Substitutions in a nanobody modelled against a Variovorax DUF4242 protein

An arginine projected from a helix at the binding site, placing a positive charge beside a largely hydrophobic surface. The target was a DUF4242 domain-containing protein from an unclassified Variovorax, possibly a single domain of it, and the binder was a nanobody (VHH) of 117 residues. All structures and binding outcomes were calculated, and none was measured.

Target sequence: MPRYLVERTFPEGLEIPVTDVGARACGMVIANNAKRGVTWVHSYVSKDHRKSFCVYDSPNPEAIRETAGDNSLPVDTITEVTVLDPYFYRA

Starting binder sequence: QVQLVESGGGLVQSGDSLRLSCTASGREGPIFLMGWYRQAPGKRRELVADIDNQLTAKYADSVKGRFTISRDNTKDTVYLQMNSLKPEDTAVYYCNAYILARMKDYWGKGTQVTVSS

In silico complex, binder last:
Amino acid sequence: MPRYLVERTFPEGLEIPVTDVGARACGMVIANNAKRGVTWVHSYVSKDHRKSFCVYDSPNPEAIRETAGDNSLPVDTITEVTVLDPYFYRA
Amino acid sequence: QVQLVESGGGLVQSGDSLRLSCTASGREGPIFLMGWYRQAPGKRRELVADIDNQLTAKYADSVKGRFTISRDNTKDTVYLQMNSLKPEDTAVYYCNAYILARMKDYWGKGTQVTVSS
Repeated sequence: MPRYLVERTFPEGLEIPVTDVGARACGMVIANNAKRGVTWVHSYVSKDHRKSFCVYDSPNPEAIRETAGDNSLPVDTITEVTVLDPYFYRA
Repeated sequence: QVQLVESGGGLVQSGDSLRLSCTASGREGPIFLMGWYRQAPGKRRELVADIDNQLTAKYADSVKGRFTISRDNTKDTVYLQMNSLKPEDTAVYYCNAYILARMKDYWGKGTQVTVSS
């Protein structure tokens, strides 16, 4: 399954609270993504909370754009990526 | 700032119906999830129903078949039709909205629903 890095900009910033409503919303996002074969791996958020760097496994970038529409999330760029991990280099 | 205004609460008899509405104003982006929670005296606040921007709804088991949630995305308004009301439905009902592009939830001030036997 190809892996993608998705960059998003949030001009007003992300709050990133851990609330019951946030947990429910996260579950619904995951379900919406799964309908299109998209699996959320994890995300990074900039220190100012205005950019996110979301990692997905997805069949193609079109599925990612469709999930962004389903979830009402912005997309700046979608880049196909490969993982480099120091553990890979240990015999 | 997002502000949520509820309406439609009141005092009714067991078996009656009420319709709650909640309108969001001042939104800072599309609202992903809207819903209703309730809190009775001495109890924790609990989900009654919510509905996402794709109009997929979820209900608490205690209200399935009696309550219906709906949403008008053009007006940022959520409705709760409450039929066959019971005394145990007595609570303050709170409107909630979640904006995914902010990862932030917003709450109304609540509307009292009282069901007498």

Residues were numbered sequentially along each chain, without an antibody numbering scheme. In the starting model, the target's helical residues Val21, Ala25, Met28 and Val29 met the binder's framework and its CDR loops, while target Arg24 formed a salt bridge with binder Asp50. CDR3 also reached a target loop carrying Glu12 and Glu15, and CDR2 reached target Asp70 and Ser72. Each design was built from and compared with the best one so far, called the working design. All substitutions were in the binder.

Design 1. With p.Met103Gly in CDR3, the complex was predicted to be about as stable as before. The methionine had rested against target Leu14 and Ile16, whereas glycine only grazed target Leu14, Glu15 and Pro17. Removing the whole side chain had little effect, which suggested that its hydrophobic contacts contributed little. The starting binder remained the working design.

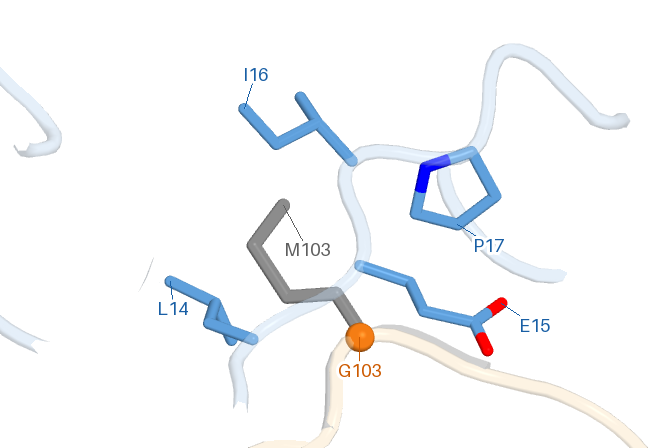
Binder p.Met103Gly beside target Leu14, Glu15, Ile16 and Pro17, with the old side chain gray, the new one orange and target residues blue, as in all close-ups. Here and below, any dashes link polar atoms that lie close in one sampled model; the text counts only contacts that most of the models share.

Design 2. Given p.Met103Leu, the model expected essentially unaltered binding. The branched leucine kept the contact with target Leu14 but not that with target Ile16. Together with the glycine result, this marked position 103 as tolerant, and the methionine was retained.

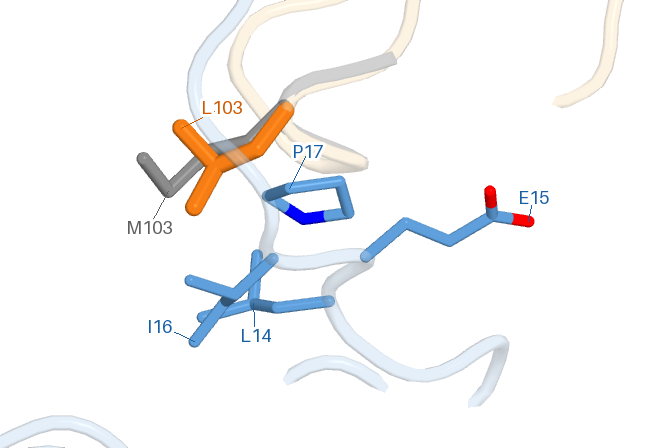
Binder p.Met103Leu with target Leu14, Glu15, Ile16 and Pro17.

Design 3. In the p.Thr56Asn variant, predicted binding was about as strong as in the working design. This CDR2 threonine had only brushed target Met28, and asparagine added similarly faint contacts with target Asn32 and Lys35. Elsewhere, binder Asp50 settled against target Arg24, and binder Lys104 lost its salt bridge to target Glu15. Position 56 appeared too peripheral for this polar exchange to matter, and the substitution was not kept.

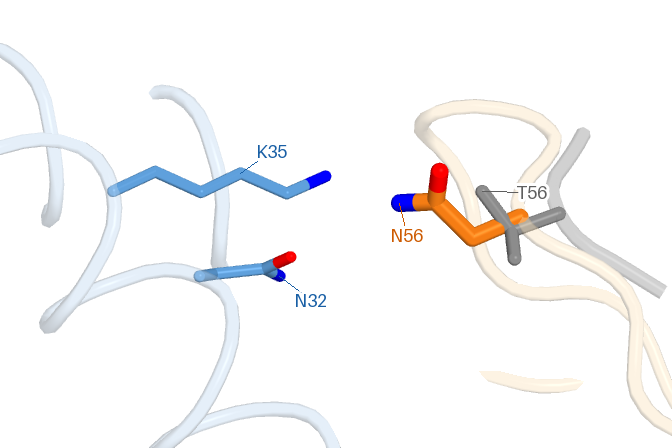
Binder p.Thr56Asn with target Asn32 and Lys35.

Design 4. When p.Lys104Thr and p.Asp105Tyr were applied together in CDR3, the predicted interaction weakened greatly. The lysine had formed a salt bridge with target Glu15, and the aspartate had lain against target Val21. The variant could not be placed reliably on the target, so its new contacts were unknown. Either the lost charges or the bulky ring could have been responsible, and both substitutions were discarded.

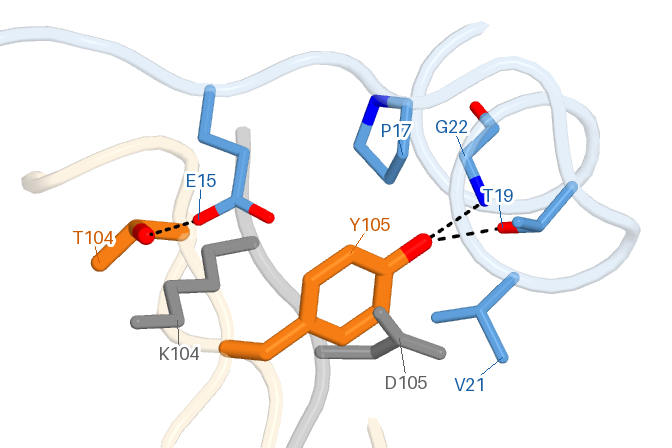
Binder p.Lys104Thr and p.Asp105Tyr with target Glu15, Pro17, Thr19, Val21 and Gly22.

Design 5. The binder with p.Asp105Asn alone was a weaker predicted hit than the working design. Asparagine left target Val21 and hydrogen-bonded to target Glu15, and the whole binder shifted. Binder Phe32 exchanged target Val29 and Asn71 for target Arg24, binder Leu33 reached target Val21, and binder Lys58 formed a salt bridge with target Asp20. Asparagine is close to aspartate in size but neutral, so the negative charge may have helped maintain the original orientation. The aspartate was retained.

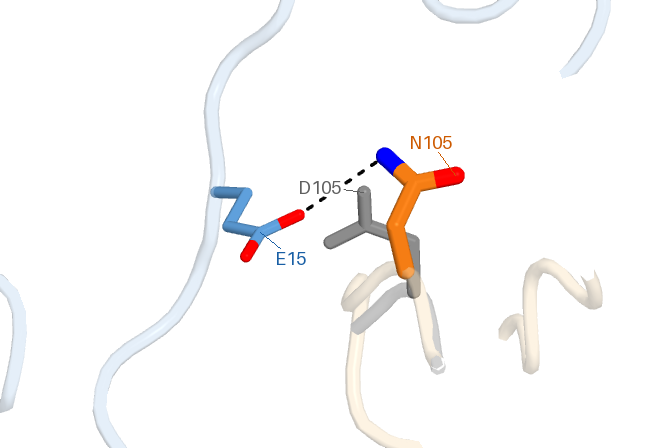
Binder p.Asp105Asn with target Glu15, the old binder overlaid on the new pose.

Design 6. Carrying p.Asp52Asn in CDR2 and p.Asp105Phe in CDR3, the binder was predicted to attach far less firmly. The aspartates had contacted target Met28 and Val21, respectively, and no dependable arrangement emerged once both were replaced. An aromatic ring at position 105 had again accompanied a large loss, but its effect could not be separated from that of the second substitution. Neither was kept.

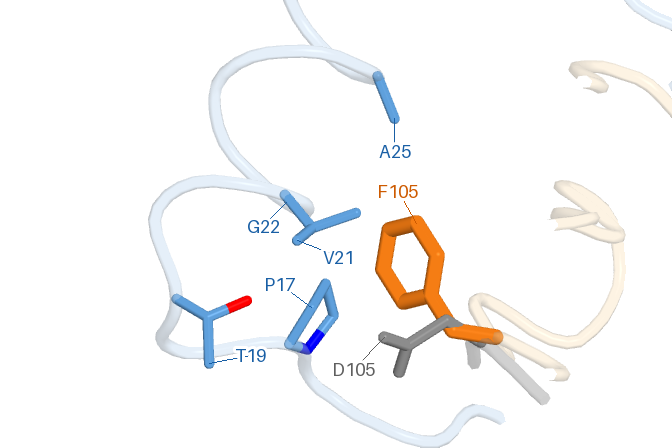
Binder p.Asp105Phe with target Pro17, Thr19, Val21, Gly22 and Ala25.

Design 7. With p.Tyr98Leu and p.Asp105Glu, both in CDR3, the complex was predicted to be much less stable. The tyrosine ring had covered target Val21, Gly22 and Ala25, where the small glycine and alanine leave room for a flat group to approach the helix. Leucine lacks that flat face, while glutamate keeps the charge of aspartate but extends it. The binding geometry became uncertain and the cause could not be assigned to either substitution, so both were dropped.

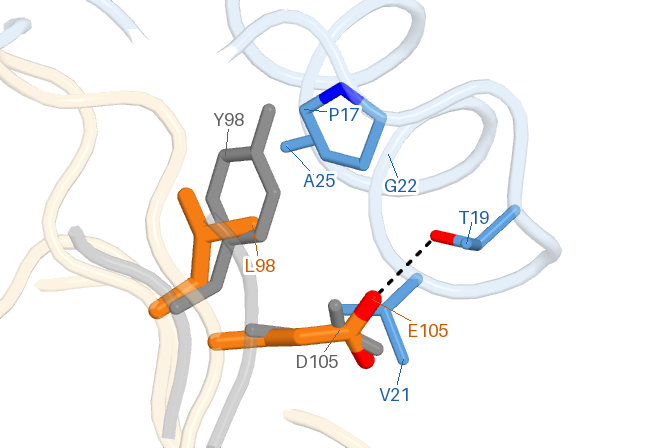
Binder p.Tyr98Leu and p.Asp105Glu with target Pro17, Thr19, Val21, Gly22 and Ala25.

Design 8. Given p.Asn53Ser in CDR2, the model expected binding to stay about the same. The asparagine had hydrogen-bonded to target Ser72 and to the backbone of target Asp70. The shorter serine preserved only the backbone bond, which suggested that the bond to Ser72 was dispensable. The working design was unchanged.

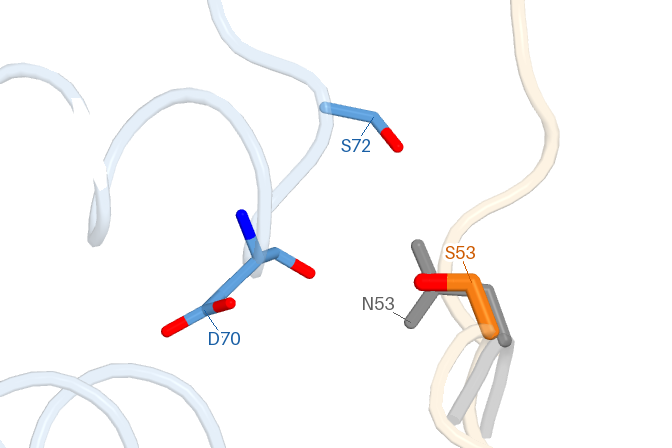
Binder p.Asn53Ser with target Asp70 and Ser72.

Design 9. In the p.Leu100Tyr variant, predicted binding was far weaker than in the working design. This CDR3 leucine had nestled among target Val29, Asn71 and Leu73. With tyrosine, the model found no convincing placement for the binder. The longer, rigid ring and its hydroxyl may have been a poor fit for this mostly hydrophobic spot, and the leucine stayed.

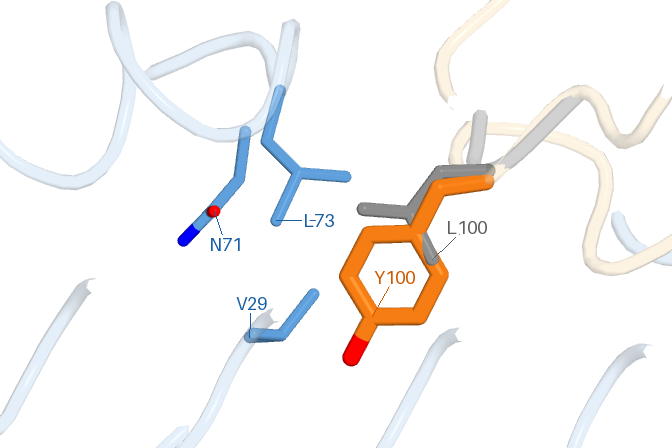
Binder p.Leu100Tyr with target Val29, Asn71 and Leu73.

Design 10. When p.Asp105Lys was applied, the predicted interaction weakened. Lysine still touched target Val21, lay against target Glu15 and formed a backbone hydrogen bond with it. However, the binder shifted as in design 5, with its Phe32 again leaving target Val29 and Asn71. Neutralizing and reversing the charge had thus produced similar displacements, supporting the inference that aspartate helped orient the binder. The substitution was not kept.

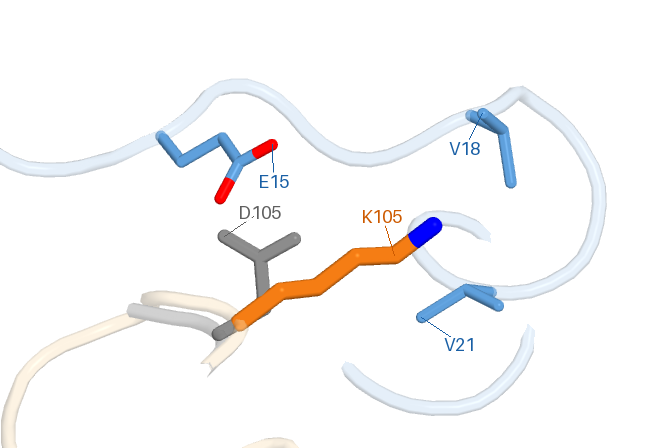
Binder p.Asp105Lys with target Glu15, Val18 and Val21, the old binder overlaid on the new pose.

Design 11. The binder with p.Phe32Gln in CDR1 was a weaker predicted hit than the working design. The phenylalanine had spanned target Ala25, Met28, Val29 and Asn71. Glutamine replaced these contacts with a hydrogen bond to the backbone of target Asn71, and binder Asn53 lost its bond to target Ser72. The new polar bond apparently did not compensate for uncovering the hydrophobic helix face, and the phenylalanine was retained.

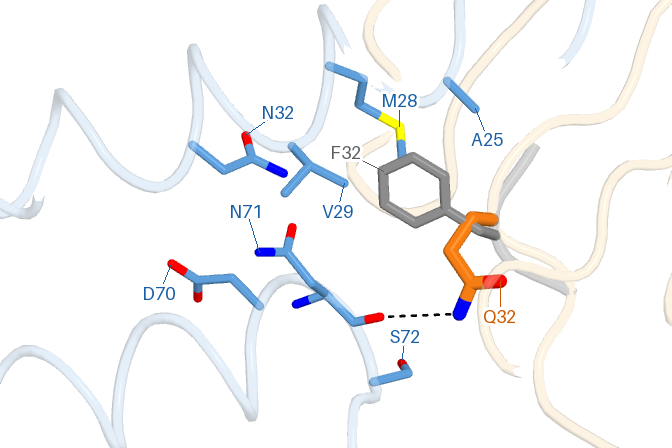
Binder p.Phe32Gln with target Ala25, Met28, Val29, Asn32, Asp70, Asn71 and Ser72.

Design 12. Carrying p.Asp52Met in CDR2, the binder was predicted to attach more firmly. The aspartate had held a charge against the nonpolar target Met28. Methionine offered a flexible hydrophobic partner for that residue and also reached target Asn32, which probably accounted for the gain. Binder Asp105 gained contact with target Thr19, although binder Leu33 left target Ala25 and binder Asn53 lost its hydrogen bonds to target Asp70 and Ser72. This variant became the working design.

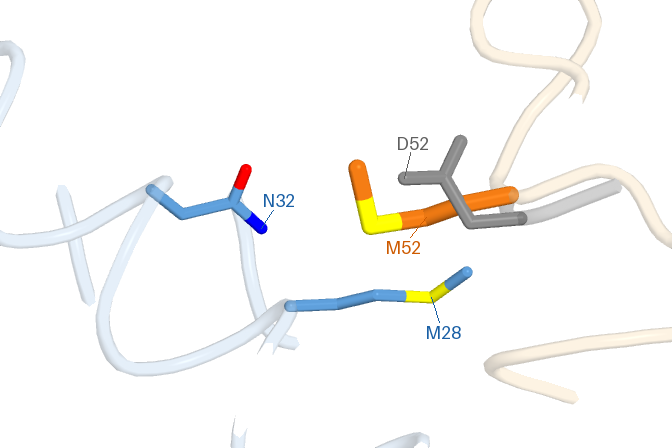
Binder p.Asp52Met with target Met28 and Asn32.

Design 13. With p.Arg102Lys in CDR3, the complex was predicted to be less stable. In the working design, the arginine formed salt bridges with target Glu12 and Glu15 and a hydrogen bond to the backbone of target Gly13. Lysine kept only the main-chain hydrogen bond with target Glu15, while binder Met103 gained contact with target Ile16. Positive charge alone seemed insufficient, probably because arginine's broad guanidinium group can engage several partners at once. The arginine was retained.

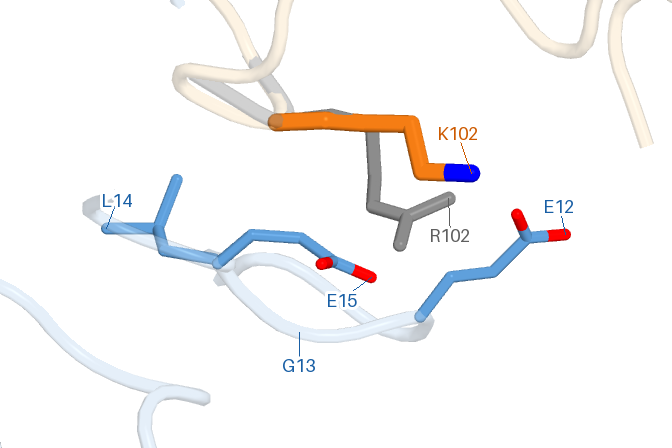
Binder p.Arg102Lys with target Glu12, Gly13, Leu14 and Glu15.

Design 14. Given p.Gln54Leu in CDR2, the model expected improved binding. The glutamine had made no consistent contact, whereas leucine lay against target Asp70. Binder Asn53 regained its hydrogen bond to the backbone of that residue, and binder Lys58 eased away from target Arg24. Leucine cannot pair with a charge, so the benefit probably came from a closer fit at this edge of the site. The variant, now carrying Met52 and Leu54, became the working design.

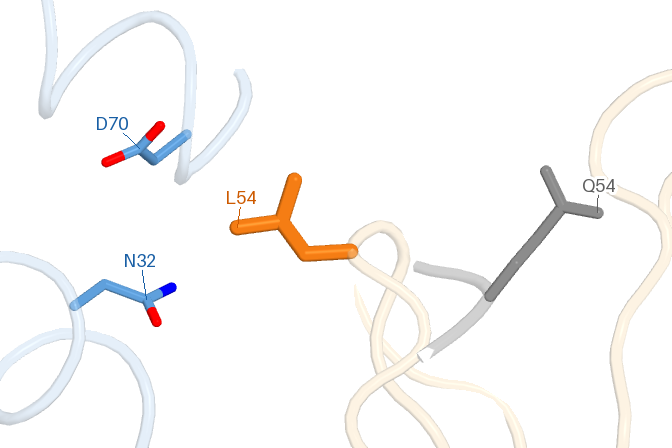
Binder p.Gln54Leu with target Asn32 and Asp70, the old binder overlaid on the new pose.

Design 15. In a p.Arg102Lys variant of this updated binder, predicted binding was far weaker than in the working design. Lysine here kept the salt bridge with target Glu12 and the main-chain bond with target Glu15, but lost the Glu15 salt bridge and the bond to target Gly13. Binder Lys104 paired with target Glu15 instead and binder Met103 reached target Ile16, while binder Asp105 lost its hydrogen bond and contact with target Thr19. Lysine again appeared unable to reproduce the arginine's network, and it was not kept.

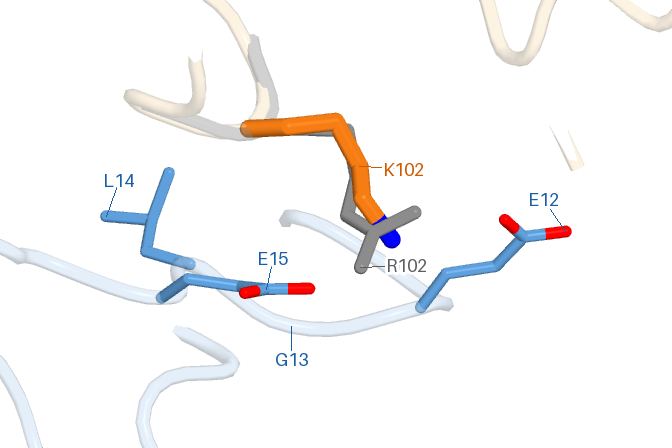
Binder p.Arg102Lys with target Glu12, Gly13, Leu14 and Glu15.

Design 16. When p.Leu100Gln was applied, the predicted interaction weakened greatly. Glutamine hydrogen-bonded to the backbone of target Asn71 and touched target Ser72 and Leu73, but gave up the leucine's contact with target Val29. Binder Met52 and Asp105 also lost contact with target Asn32 and Thr19, respectively, despite new contacts from binder Tyr37 and Met103. Taken with design 9, this suggested that the position needed a side chain both compact and nonpolar. The leucine stayed.

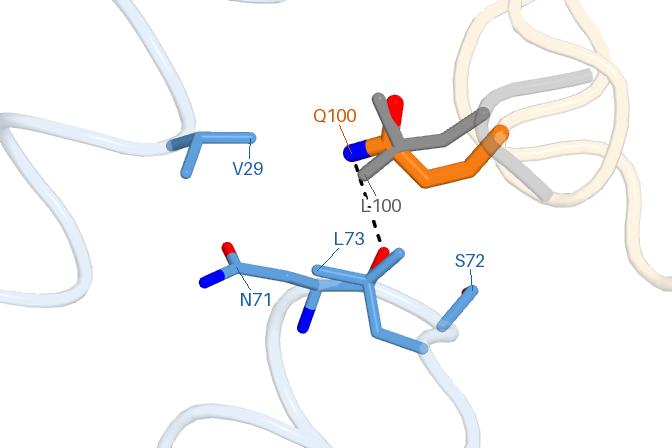
Binder p.Leu100Gln with target Val29, Asn71, Ser72 and Leu73.

Design 17. The binder with p.Leu54Tyr was a much weaker predicted hit than the working design. Tyrosine made no lasting contact where leucine had met target Asp70, and binder Asn53 lost its bond to that residue's backbone. Binder Tyr37 and Met103 gained contacts with target Val21 and Ile16, respectively. Like the original glutamine, tyrosine failed to engage this edge, although the contacts did not fully explain the size of the loss. The leucine was retained.

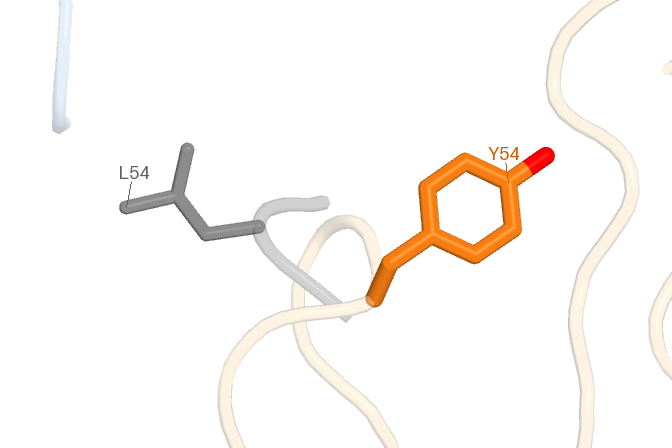
Binder p.Leu54Tyr, the old binder overlaid on the new pose, with no target residue near enough to be drawn.

Design 18. Carrying p.Tyr98Trp, the binder was predicted to attach far less firmly. The tyrosine had fitted over target Val21, Gly22 and Ala25, and with tryptophan no trustworthy model of the complex was obtained. Aromatic character alone was therefore not enough, perhaps because the larger indole could not occupy the same space. The substitution was discarded.

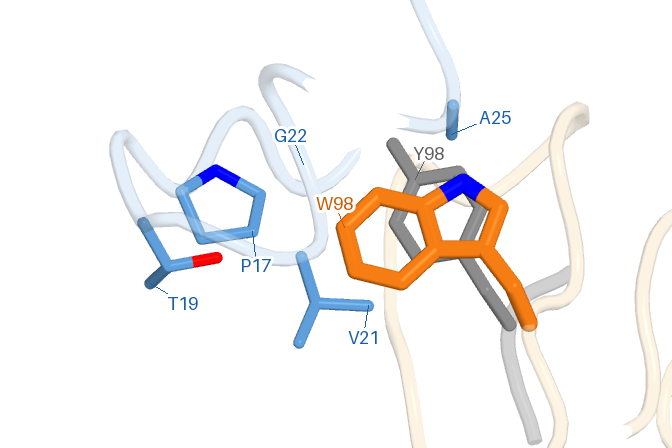
Binder p.Tyr98Trp with target Pro17, Thr19, Val21, Gly22 and Ala25.

Design 19. With p.Lys58Asp in CDR2 and p.Asn96Leu in CDR3, the complex was predicted to be more stable. The lysine had placed a like charge near target Arg24, whereas aspartate formed a salt bridge with it alongside binder Asp50. Leucine kept the asparagine's contact with target Val21 but made it a hydrophobic pairing. Both changes were chemically plausible sources of the gain, and neither was tested alone. Both were carried forward.

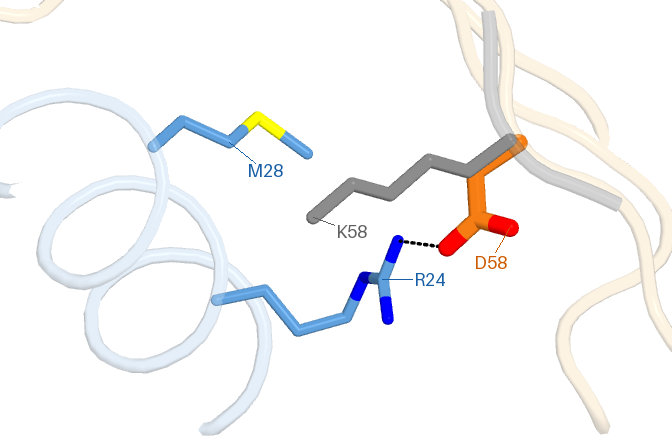
Binder p.Lys58Asp with target Arg24 and Met28.

Design 19 was the best overall, combining p.Asp52Met, p.Gln54Leu, p.Lys58Asp and p.Asn96Leu. Its predicted binding was far better than that of the starting binder, and its interface was modelled with confidence.

Final binder sequence: QVQLVESGGGLVQSGDSLRLSCTASGREGPIFLMGWYRQAPGKRRELVADIMNLLTADYADSVKGRFTISRDNTKDTVYLQMNSLKPEDTAVYYCLAYILARMKDYWGKGTQVTVSS

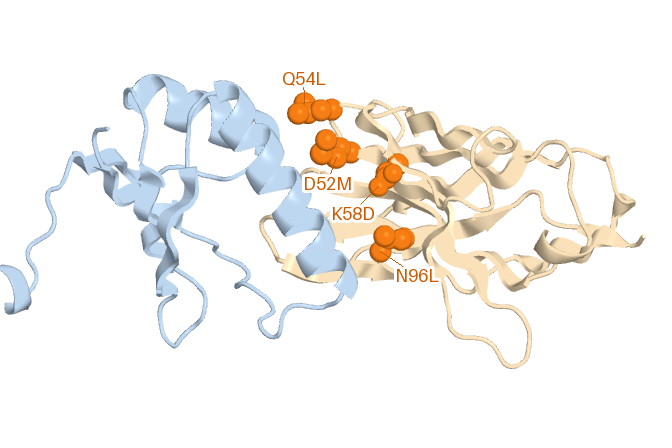
The final complex, with the target pale blue, the binder pale orange and side chains that differ from the start as orange spheres.

The predictions favored a binder that covered the target's hydrophobic helix face with closely fitting side chains: Phe32 over target Ala25, Met28 and Val29, Met52 against target Met28, Tyr98 over target Val21, Gly22 and Ala25, and Leu100 between target Val29 and Leu73. Around this core, they favored binder Leu54 beside target Asp70, Arg102 at the acidic loop carrying target Glu12 and Glu15, and Asp105 near target Thr19 and Val21. Binder Asp58, joining Asp50 at target Arg24, and Leu96 against target Val21 were favored as a pair. Binder positions 53, 56 and 103 tolerated the alternatives tried.

The predictions argued against larger rings at binder positions 54, 98 and 100, glutamine in place of Phe32 or Leu100, lysine in place of Arg102, and removal or reversal of the charge at position 105. New hydrogen bonds did not make up for lost hydrophobic contacts in these models, which preferred a snug nonpolar core with complementary charges at its edges.